A phenylalanine on a helix of the tail assembly chaperone, the target here, lay among the side chains of a nanobody's binding loops. Predicted structures and interface rankings, rather than experimental measurements, underlie every contact and outcome below.

Target sequence: MTDQPVTEAQPGPKYPHVYVQLTGQDGNAFMVMGLVQRALREAGASKEELDAYLAESMSGDYENLLRVAASWVEVG

Starting nanobody: QVQLQESGGGLVQAGGSLRLSCAASGRTSSLLITGWFRQAPGKEREFVTAIASTGKLTNYADSVKGRFTISRDNAKNTAYLQMNSLKPEDTAVYYCAGDRDVLGAYLGEYKYWGQGTQVTVSS

Predicted complex (target, then binder):
């Protein structure tokens, strides 16, 4: 048995293999929210998960929107 | 099964103000995002502003930032567009739009549209 170095586990996004590129010229909040919504839907997220994502995204400002996006998917 | 009705358009001198209203009726829980678009004759319809149903996220086209303000009154299911410092270039038919599908709304493909209200800004 090989003993590997252990790094601290960090919470990853709920869908760590779903990637959304947020690079754009104007950083439109509804573009960000819509791209993640579609990516989650295509990955098979449940209606309950999609509703939770949308509610979390709309609960605060733009910085909250970005934080919520990163908690659900990998963002670039 | 959502109906949107704009009101408040009219003729105004440059530098003046107007407030547009967008009243929603029907299954309004289907509206997560409400936006305003405008179209001048011979031009493509363009995005003006949008607001999330919570009122906490807004976005504005660069051409209207600092002059236009979008707001909501959720008790009345109504969105407002306050337009200040109007310019002749703001002359257009203004459309209210709404959707639950945020990606479609980002692409300007809102499911529900009002009939439009004319705003004319004379020099």
């Amino acid at each position: 048995m090989t003993d590997q170095p252990v790094t601290e586990a960090q919470p990853g996004p709920k869908y760590p293999h779903v990637y959304v590129q947020l690079t754009g010229q104007d950083g439109n909040a509804f573009m960000v929210m819509g791209l993640v919504q579609r990516a989650l839907r295509e990955a098979g997220a449940s209606k309950e998960e999609l509703d939770a994502y949308l509610a979390e995204s709309m609960s605060g400002d733009y910085e909250n929107l970005l934080r919520v996006a990163a908690s659900w998917v990998e963002v670039g | 099964q959502v109906q949107l009705q704009e009101s408040g358009g009219g003729l105004v001198q440059a530098g003046g103000s107007l407030r547009l209203s967008c009243a929603a009726s029907g299954r309004t829980s289907s509206l997560l995002i409400t936006g305003w678009f405008r179209q001048a004759p011979g031009k493509e319809r363009e995005f003006v502003t949008a607001i999330a149903s919570t009122g906490k996220l807004t976005n504005y086209a660069d051409s209207v930032k600092g002059r236009f303000t979008i707001s909501r009154d959720n008790a009345k299911n109504t969105a407002y567009l306050q337009m200040n410092s109007l310019k002749p270039e703001d002359t257009a038919v203004y459309y209210c739009a709404g959707d639950r599908d945020v990606l479609g709304a980002y692409l300007g493909e809102y499911k529900y549209w009002g009939q439009g209200t004319q705003v004319t800004v004379s020099s």

Numbering runs sequentially along each chain, with no antibody scheme. The phenylalanine, target Phe30, initially touched binder Ile33 in CDR1, Ala50, Ala52, Leu57 and Asn59 in CDR2, and Val102 in CDR3. Every substitution was made in the binder, starting from the best design so far.

## Candidate 1

The variant with Thr54Ser, Leu57Tyr, Arg100Lys and Asp101Tyr had lower predicted affinity than the starting design. Thr54 had hydrogen-bonded to the backbone of target Met58, Leu57 had rested against target Phe30 and Asp61, and Arg100 had formed a salt bridge with target Asp51. The variant could not be placed reliably, leaving the cause unclear.

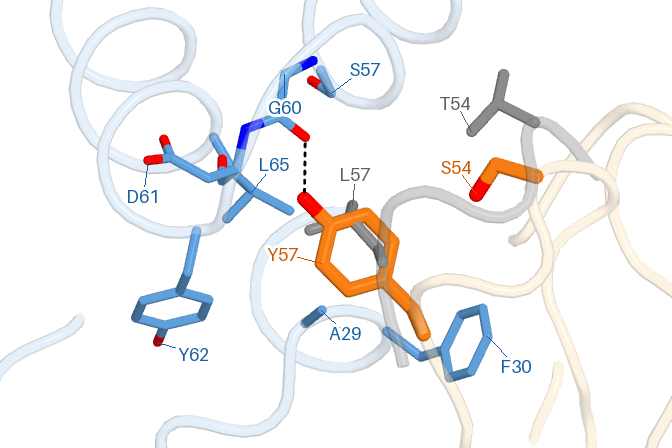
Leu57Tyr and Thr54Ser near target Phe30 and Asp61, with old side chains gray, new ones orange and target residues blue. These views use one predicted model apiece and draw its polar contacts as dashes; the discussion ignores those that don't recur across predictions.

## Candidate 2

Ser53Thr, Thr54Asp, Leu57Pro and Leu103Pro yielded a much looser predicted binder, with no trustworthy pose. Proline may have distorted CDR2 at position 57 or weakened CDR3's contact with target Gly34 and Arg38 at 103, but neither effect was isolated.

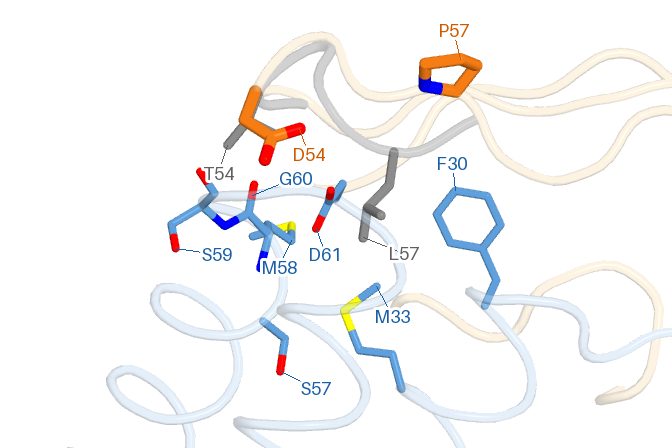
Leu57Pro and Thr54Asp laid onto the earlier pose, near target Phe30, Met58 and Asp61.

## Candidate 3

The predicted effect of Ile33Val on binding was negligible. The shorter side chain still reached target Phe30. Elsewhere, binder Leu57 lost touch with that ring and binder Asn59 lost its hydrogen bond to target Asn28, apparently at little cost. Isoleucine stayed.

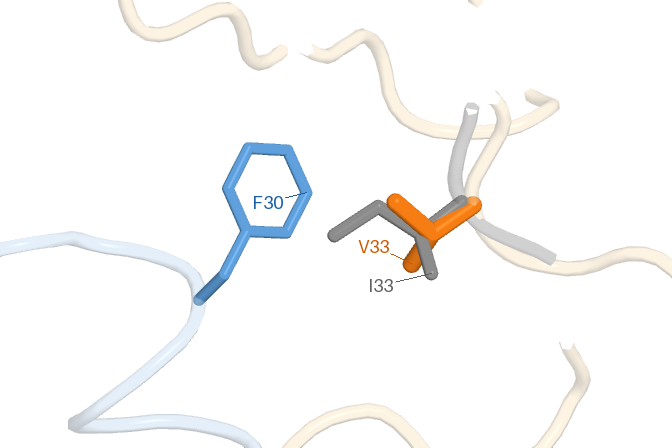
Ile33Val beside target Phe30.

## Candidate 4

Arg100Leu left predicted binding about as strong as before. The salt bridge to target Asp51 disappeared, and leucine found no lasting partner. That bridge probably contributed little here, as is common when water competes for charged groups. Arginine stayed.

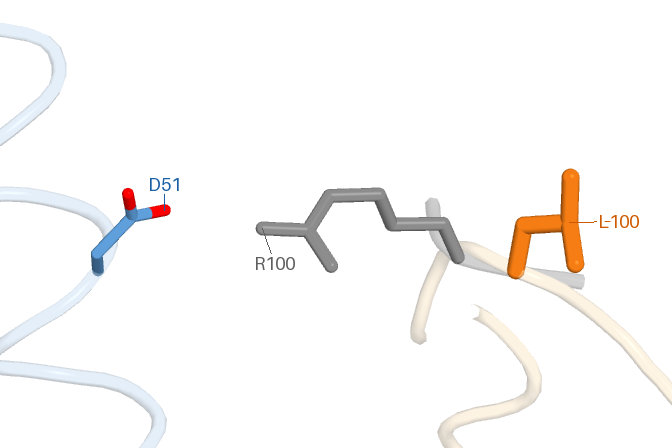
Arg100Leu near target Asp51.

## Candidate 5

The Leu103Lys variant had higher predicted affinity and became the best design so far. Leucine had lain against target Gly34 and Arg38, whereas lysine only grazed target Gln37. These contacts did not explain the gain.

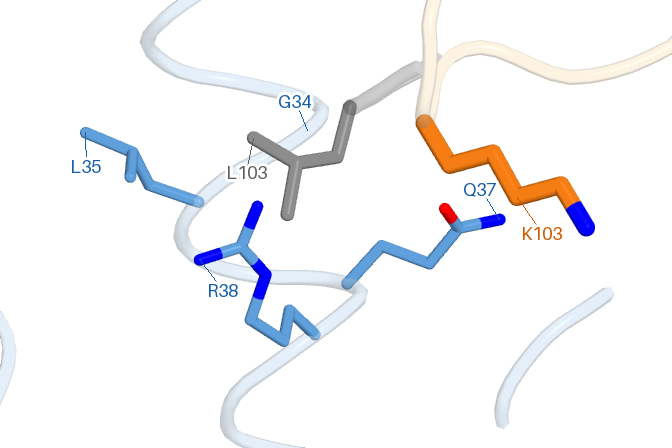
Leu103Lys near target Gly34, Gln37 and Arg38.

## Candidate 6

Tyr106Pro yielded a binder predicted to be roughly equivalent to the best design so far. In the Lys103 design, this CDR3 tyrosine touched target Met31 and Gly34 and hydrogen-bonded to target Arg38. Proline kept only Met31, its rigidity perhaps offsetting the losses. Tyrosine was retained.

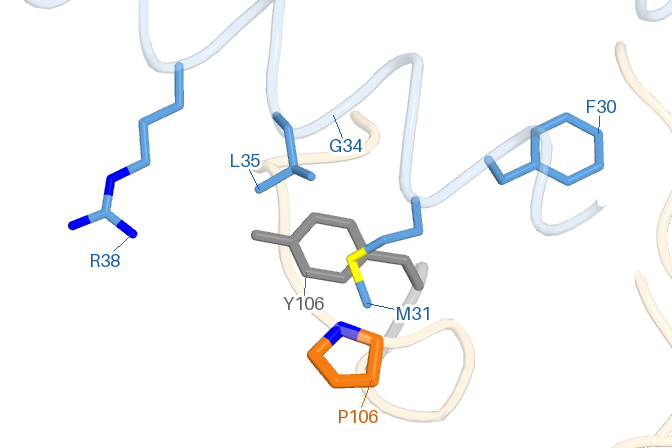
Tyr106Pro near target Met31, Gly34 and Arg38.

## Candidate 7

Together, Val102Pro, Lys103Tyr, Ala105Val and Tyr110Leu had a favorable predicted effect, and all were carried forward. Pro102 kept valine's contacts with target Met33, Gly34, Gln37 and Leu54. Tyr103 lay across target Gly34, Leu35 and Arg38, and Val105 reached target Phe30. Position 110 had no steady contact before or after.

Binder Asn59 also traded its hydrogen bond to target Asn28 for one to the backbone of Ala29, and binder Arg100 regained its salt bridge. Glycine leaves a flat patch on a helix that can suit an aromatic ring, and proline can stiffen a loop, but no single substitution could be credited.

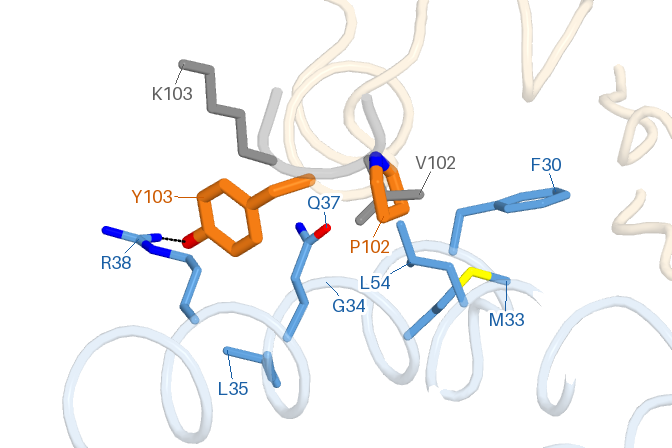
Val102Pro and Lys103Tyr near target Met33, Gly34, Leu35, Arg38 and Leu54.

## Candidate 8

Ile51Tyr, Asn59Tyr, Tyr103Arg and Tyr106Arg rendered predicted binding far weaker, and no dependable pose emerged. Tyrosine may have been too large for Asn59's place against target Asn28, Ala29 and Phe30, and an arginine at 103 could have repelled target Arg38. Both remained conjectures.

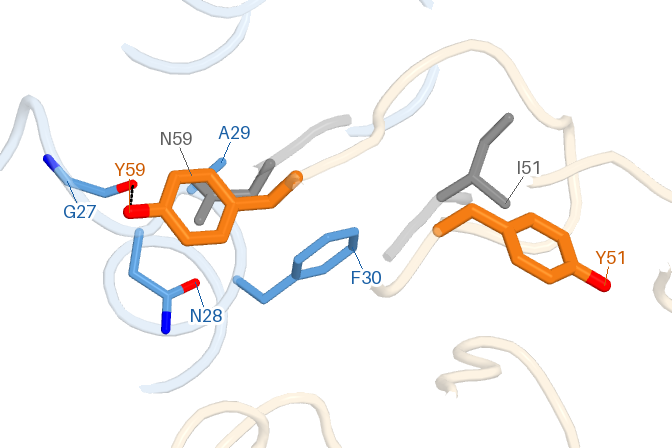
Asn59Tyr and Ile51Tyr near target Asn28, Ala29 and Phe30.

## Candidate 9

The variant with Ile33Arg, Asp101Asn, Pro102Val and Tyr106Trp had much lower predicted affinity. Arg33 still touched target Phe30 and Trp106 touched target Met31, but Val102 kept only target Leu54, and the Arg100 salt bridge vanished. Valine had reached further in earlier designs, so its partner substitutions may have displaced the loop.

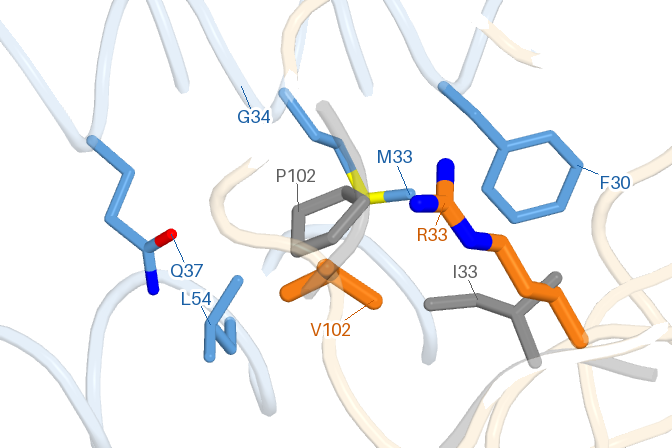
Pro102Val and Ile33Arg near target Phe30, Met33, Gly34 and Leu54.

## Candidate 10

Lys56Tyr, Pro102Val, Tyr103Leu and Val105Ala yielded a far looser binder in the prediction. Tyr56 kept lysine's contacts with target Ser59 and Gly60, while the other substitutions restored starting residues. Val102 lost target Gln37 and Leu54, Leu103 held only Arg38, and Ala105 scarcely reached Phe30. This thinner CDR3 packing was the likelier cause.

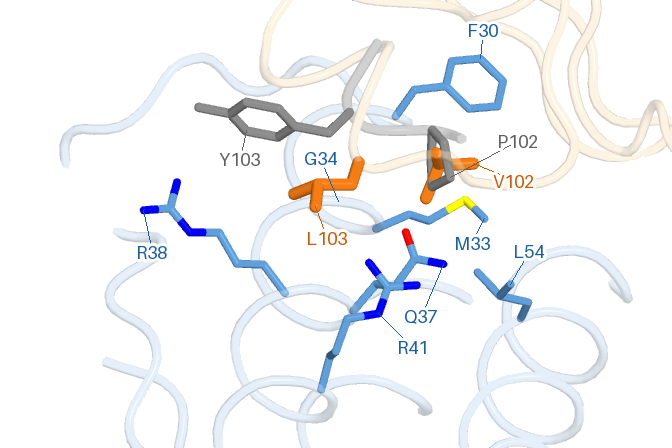
Pro102Val and Tyr103Leu near target Gly34, Gln37, Arg38 and Leu54.

## Candidate 11

The predicted effect of Pro102Lys was strongly unfavorable. Lysine kept target Leu54 but lost Met33, Gly34 and Gln37. Binder Tyr103 also left target Leu35, and the Arg100 salt bridge broke. This lone substitution suggested that a long, charged side chain fitted poorly where compact, nonpolar proline and valine had sat against the helix.

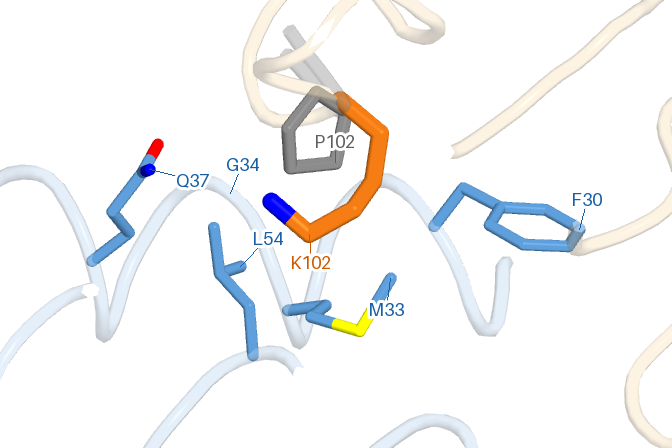
Pro102Lys near target Met33, Gly34, Gln37 and Leu54.

## Candidate 12

Ile33Arg, Ala52Asn, Thr54Asn and Pro102Phe rendered the nanobody much less potent at binding in the model, and its position was uncertain. Each enlarged a side chain that had touched target Phe30, Met58 or the helix around Gly34, so crowding was plausible, though its source was unresolved.

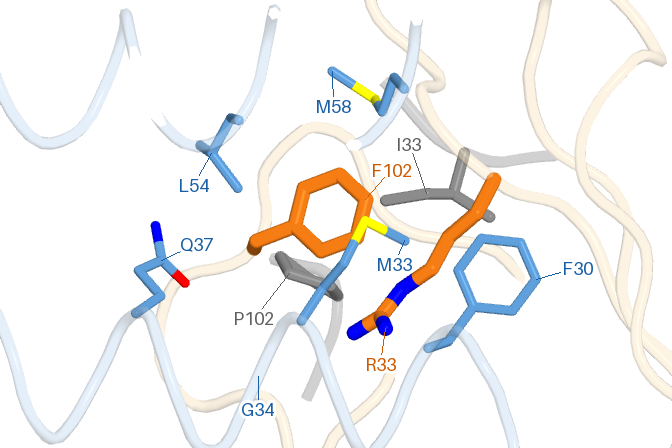
Pro102Phe and Ile33Arg near target Phe30, Gly34 and Met58.

## Candidate 13

The variant with Ile33Trp, Thr54Ile, Leu57Phe and Tyr106Phe had far lower predicted affinity and no reliable pose. Isoleucine lacks the threonine hydroxyl that may have bonded to the backbone of target Met58, and the new rings at 33 and 57 may have crowded target Phe30.

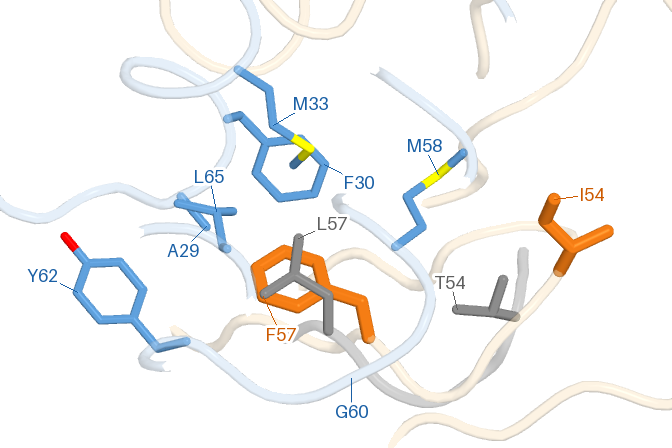
Leu57Phe and Thr54Ile near target Phe30, Met58 and Leu65.

## Candidate 14

Tyr106Pro, applied to the current design, yielded a tighter predicted binder and was carried forward. Proline preserved tyrosine's contacts with target Asn28 and Met31. Binder Tyr103 and Leu107 now also reached Met31, although Pro102 lost target Gln37.

The same substitution had been neutral in candidate 6, where it sacrificed contacts with target Gly34 and Arg38. With Tyr103 now covering those residues, proline probably cost less and let its neighbors close around Met31.

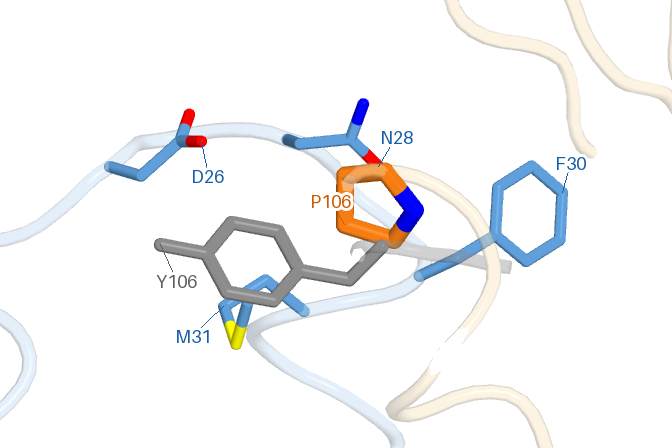
Tyr106Pro near target Asn28, Phe30 and Met31.

## Candidate 15

Leu57Phe had a strongly unfavorable predicted effect. Leucine had touched target Ala29, Phe30, Asp61 and Leu65. Phenylalanine added Met58 and Tyr62 but lost Phe30, while binder Asn59 lost its hydrogen bond to the backbone of target Ala29. The larger ring seemed to gain contacts by disturbing the central fit.

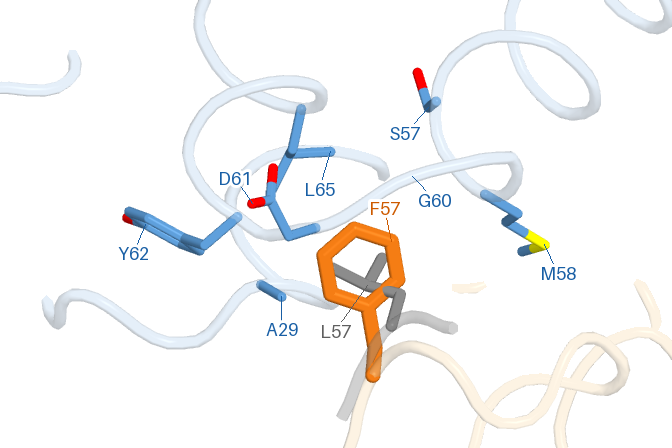
Leu57Phe near target Ala29, Met58, Asp61, Tyr62 and Leu65.

## Candidate 16

Ala52Phe rendered predicted binding far weaker, leaving no credible pose. Alanine's methyl group had nestled against target Phe30 and Met58, where there was probably no room for a ring.

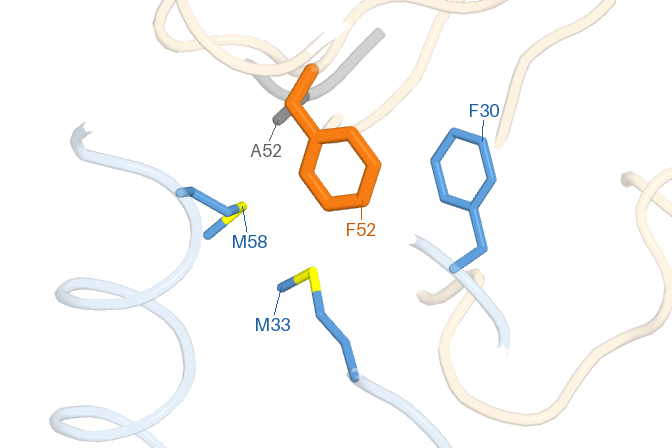
Ala52Phe near target Phe30, Met33 and Met58.

## Candidate 17

The Pro106Val variant had lower predicted affinity than the best design so far. Valine kept target Met31 but lost Asn28, while binder Leu107 left Met31 and binder Asn59 no longer packed against target Ala29. Proline's backbone constraint may have positioned the loop in a way that a similarly sized side chain could not.

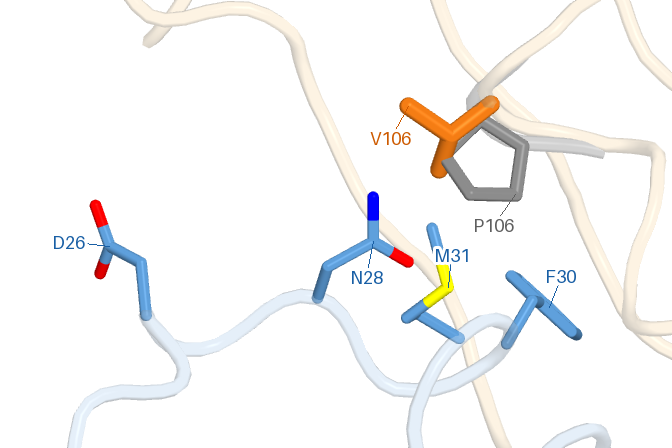
Pro106Val near target Asn28 and Met31.

## The resulting design

Candidate 14 was the best overall, with a confidently modelled interface and much stronger predicted binding than the start. It carried Val102Pro, Leu103Tyr, Ala105Val, Tyr106Pro and Tyr110Leu, all in CDR3.

Final sequence: QVQLQESGGGLVQAGGSLRLSCAASGRTSSLLITGWFRQAPGKEREFVTAIASTGKLTNYADSVKGRFTISRDNAKNTAYLQMNSLKPEDTAVYYCAGDRDPYGVPLGELKYWGQGTQVTVSS

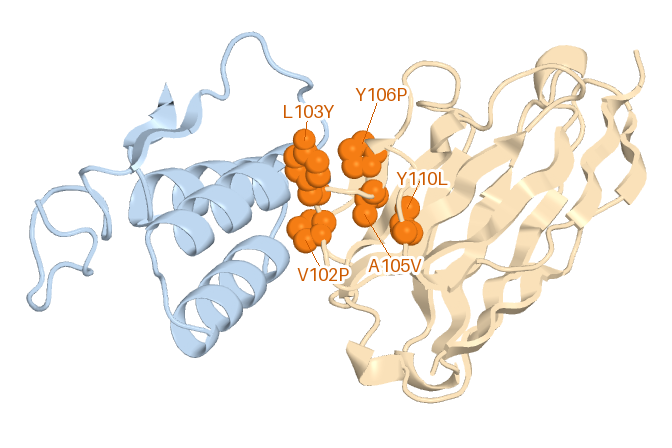
The final complex, with the target pale blue, the binder pale orange and side chains differing from the start as orange spheres.

## What the predictions favored

The predictions favored enclosing target Phe30 with small or aliphatic binder side chains: Ile33 (or valine), Ala50, Ala52, Leu57, Pro102 and Val105. Binder Thr54 and Asn59 added hydrogen bonds to the backbones of target Met58 and Ala29, although neither was tested alone.

Along the target helix, the preferred CDR3 combination placed compact Pro102 against Met33 and Gly34, a broad Tyr103 ring across Gly34, Leu35 and Arg38, and Pro106 beside Met31. Proline at 106 helped only after the surrounding loop had changed. The salt bridge from binder Arg100 seemed dispensable in the starting design.

The clearest things to avoid were phenylalanine at binder position 52 or 57, lysine at 102 and, less severely, valine at 106. Overall, the predictions favored a close fit around target Phe30 and Gly34 over added bulk.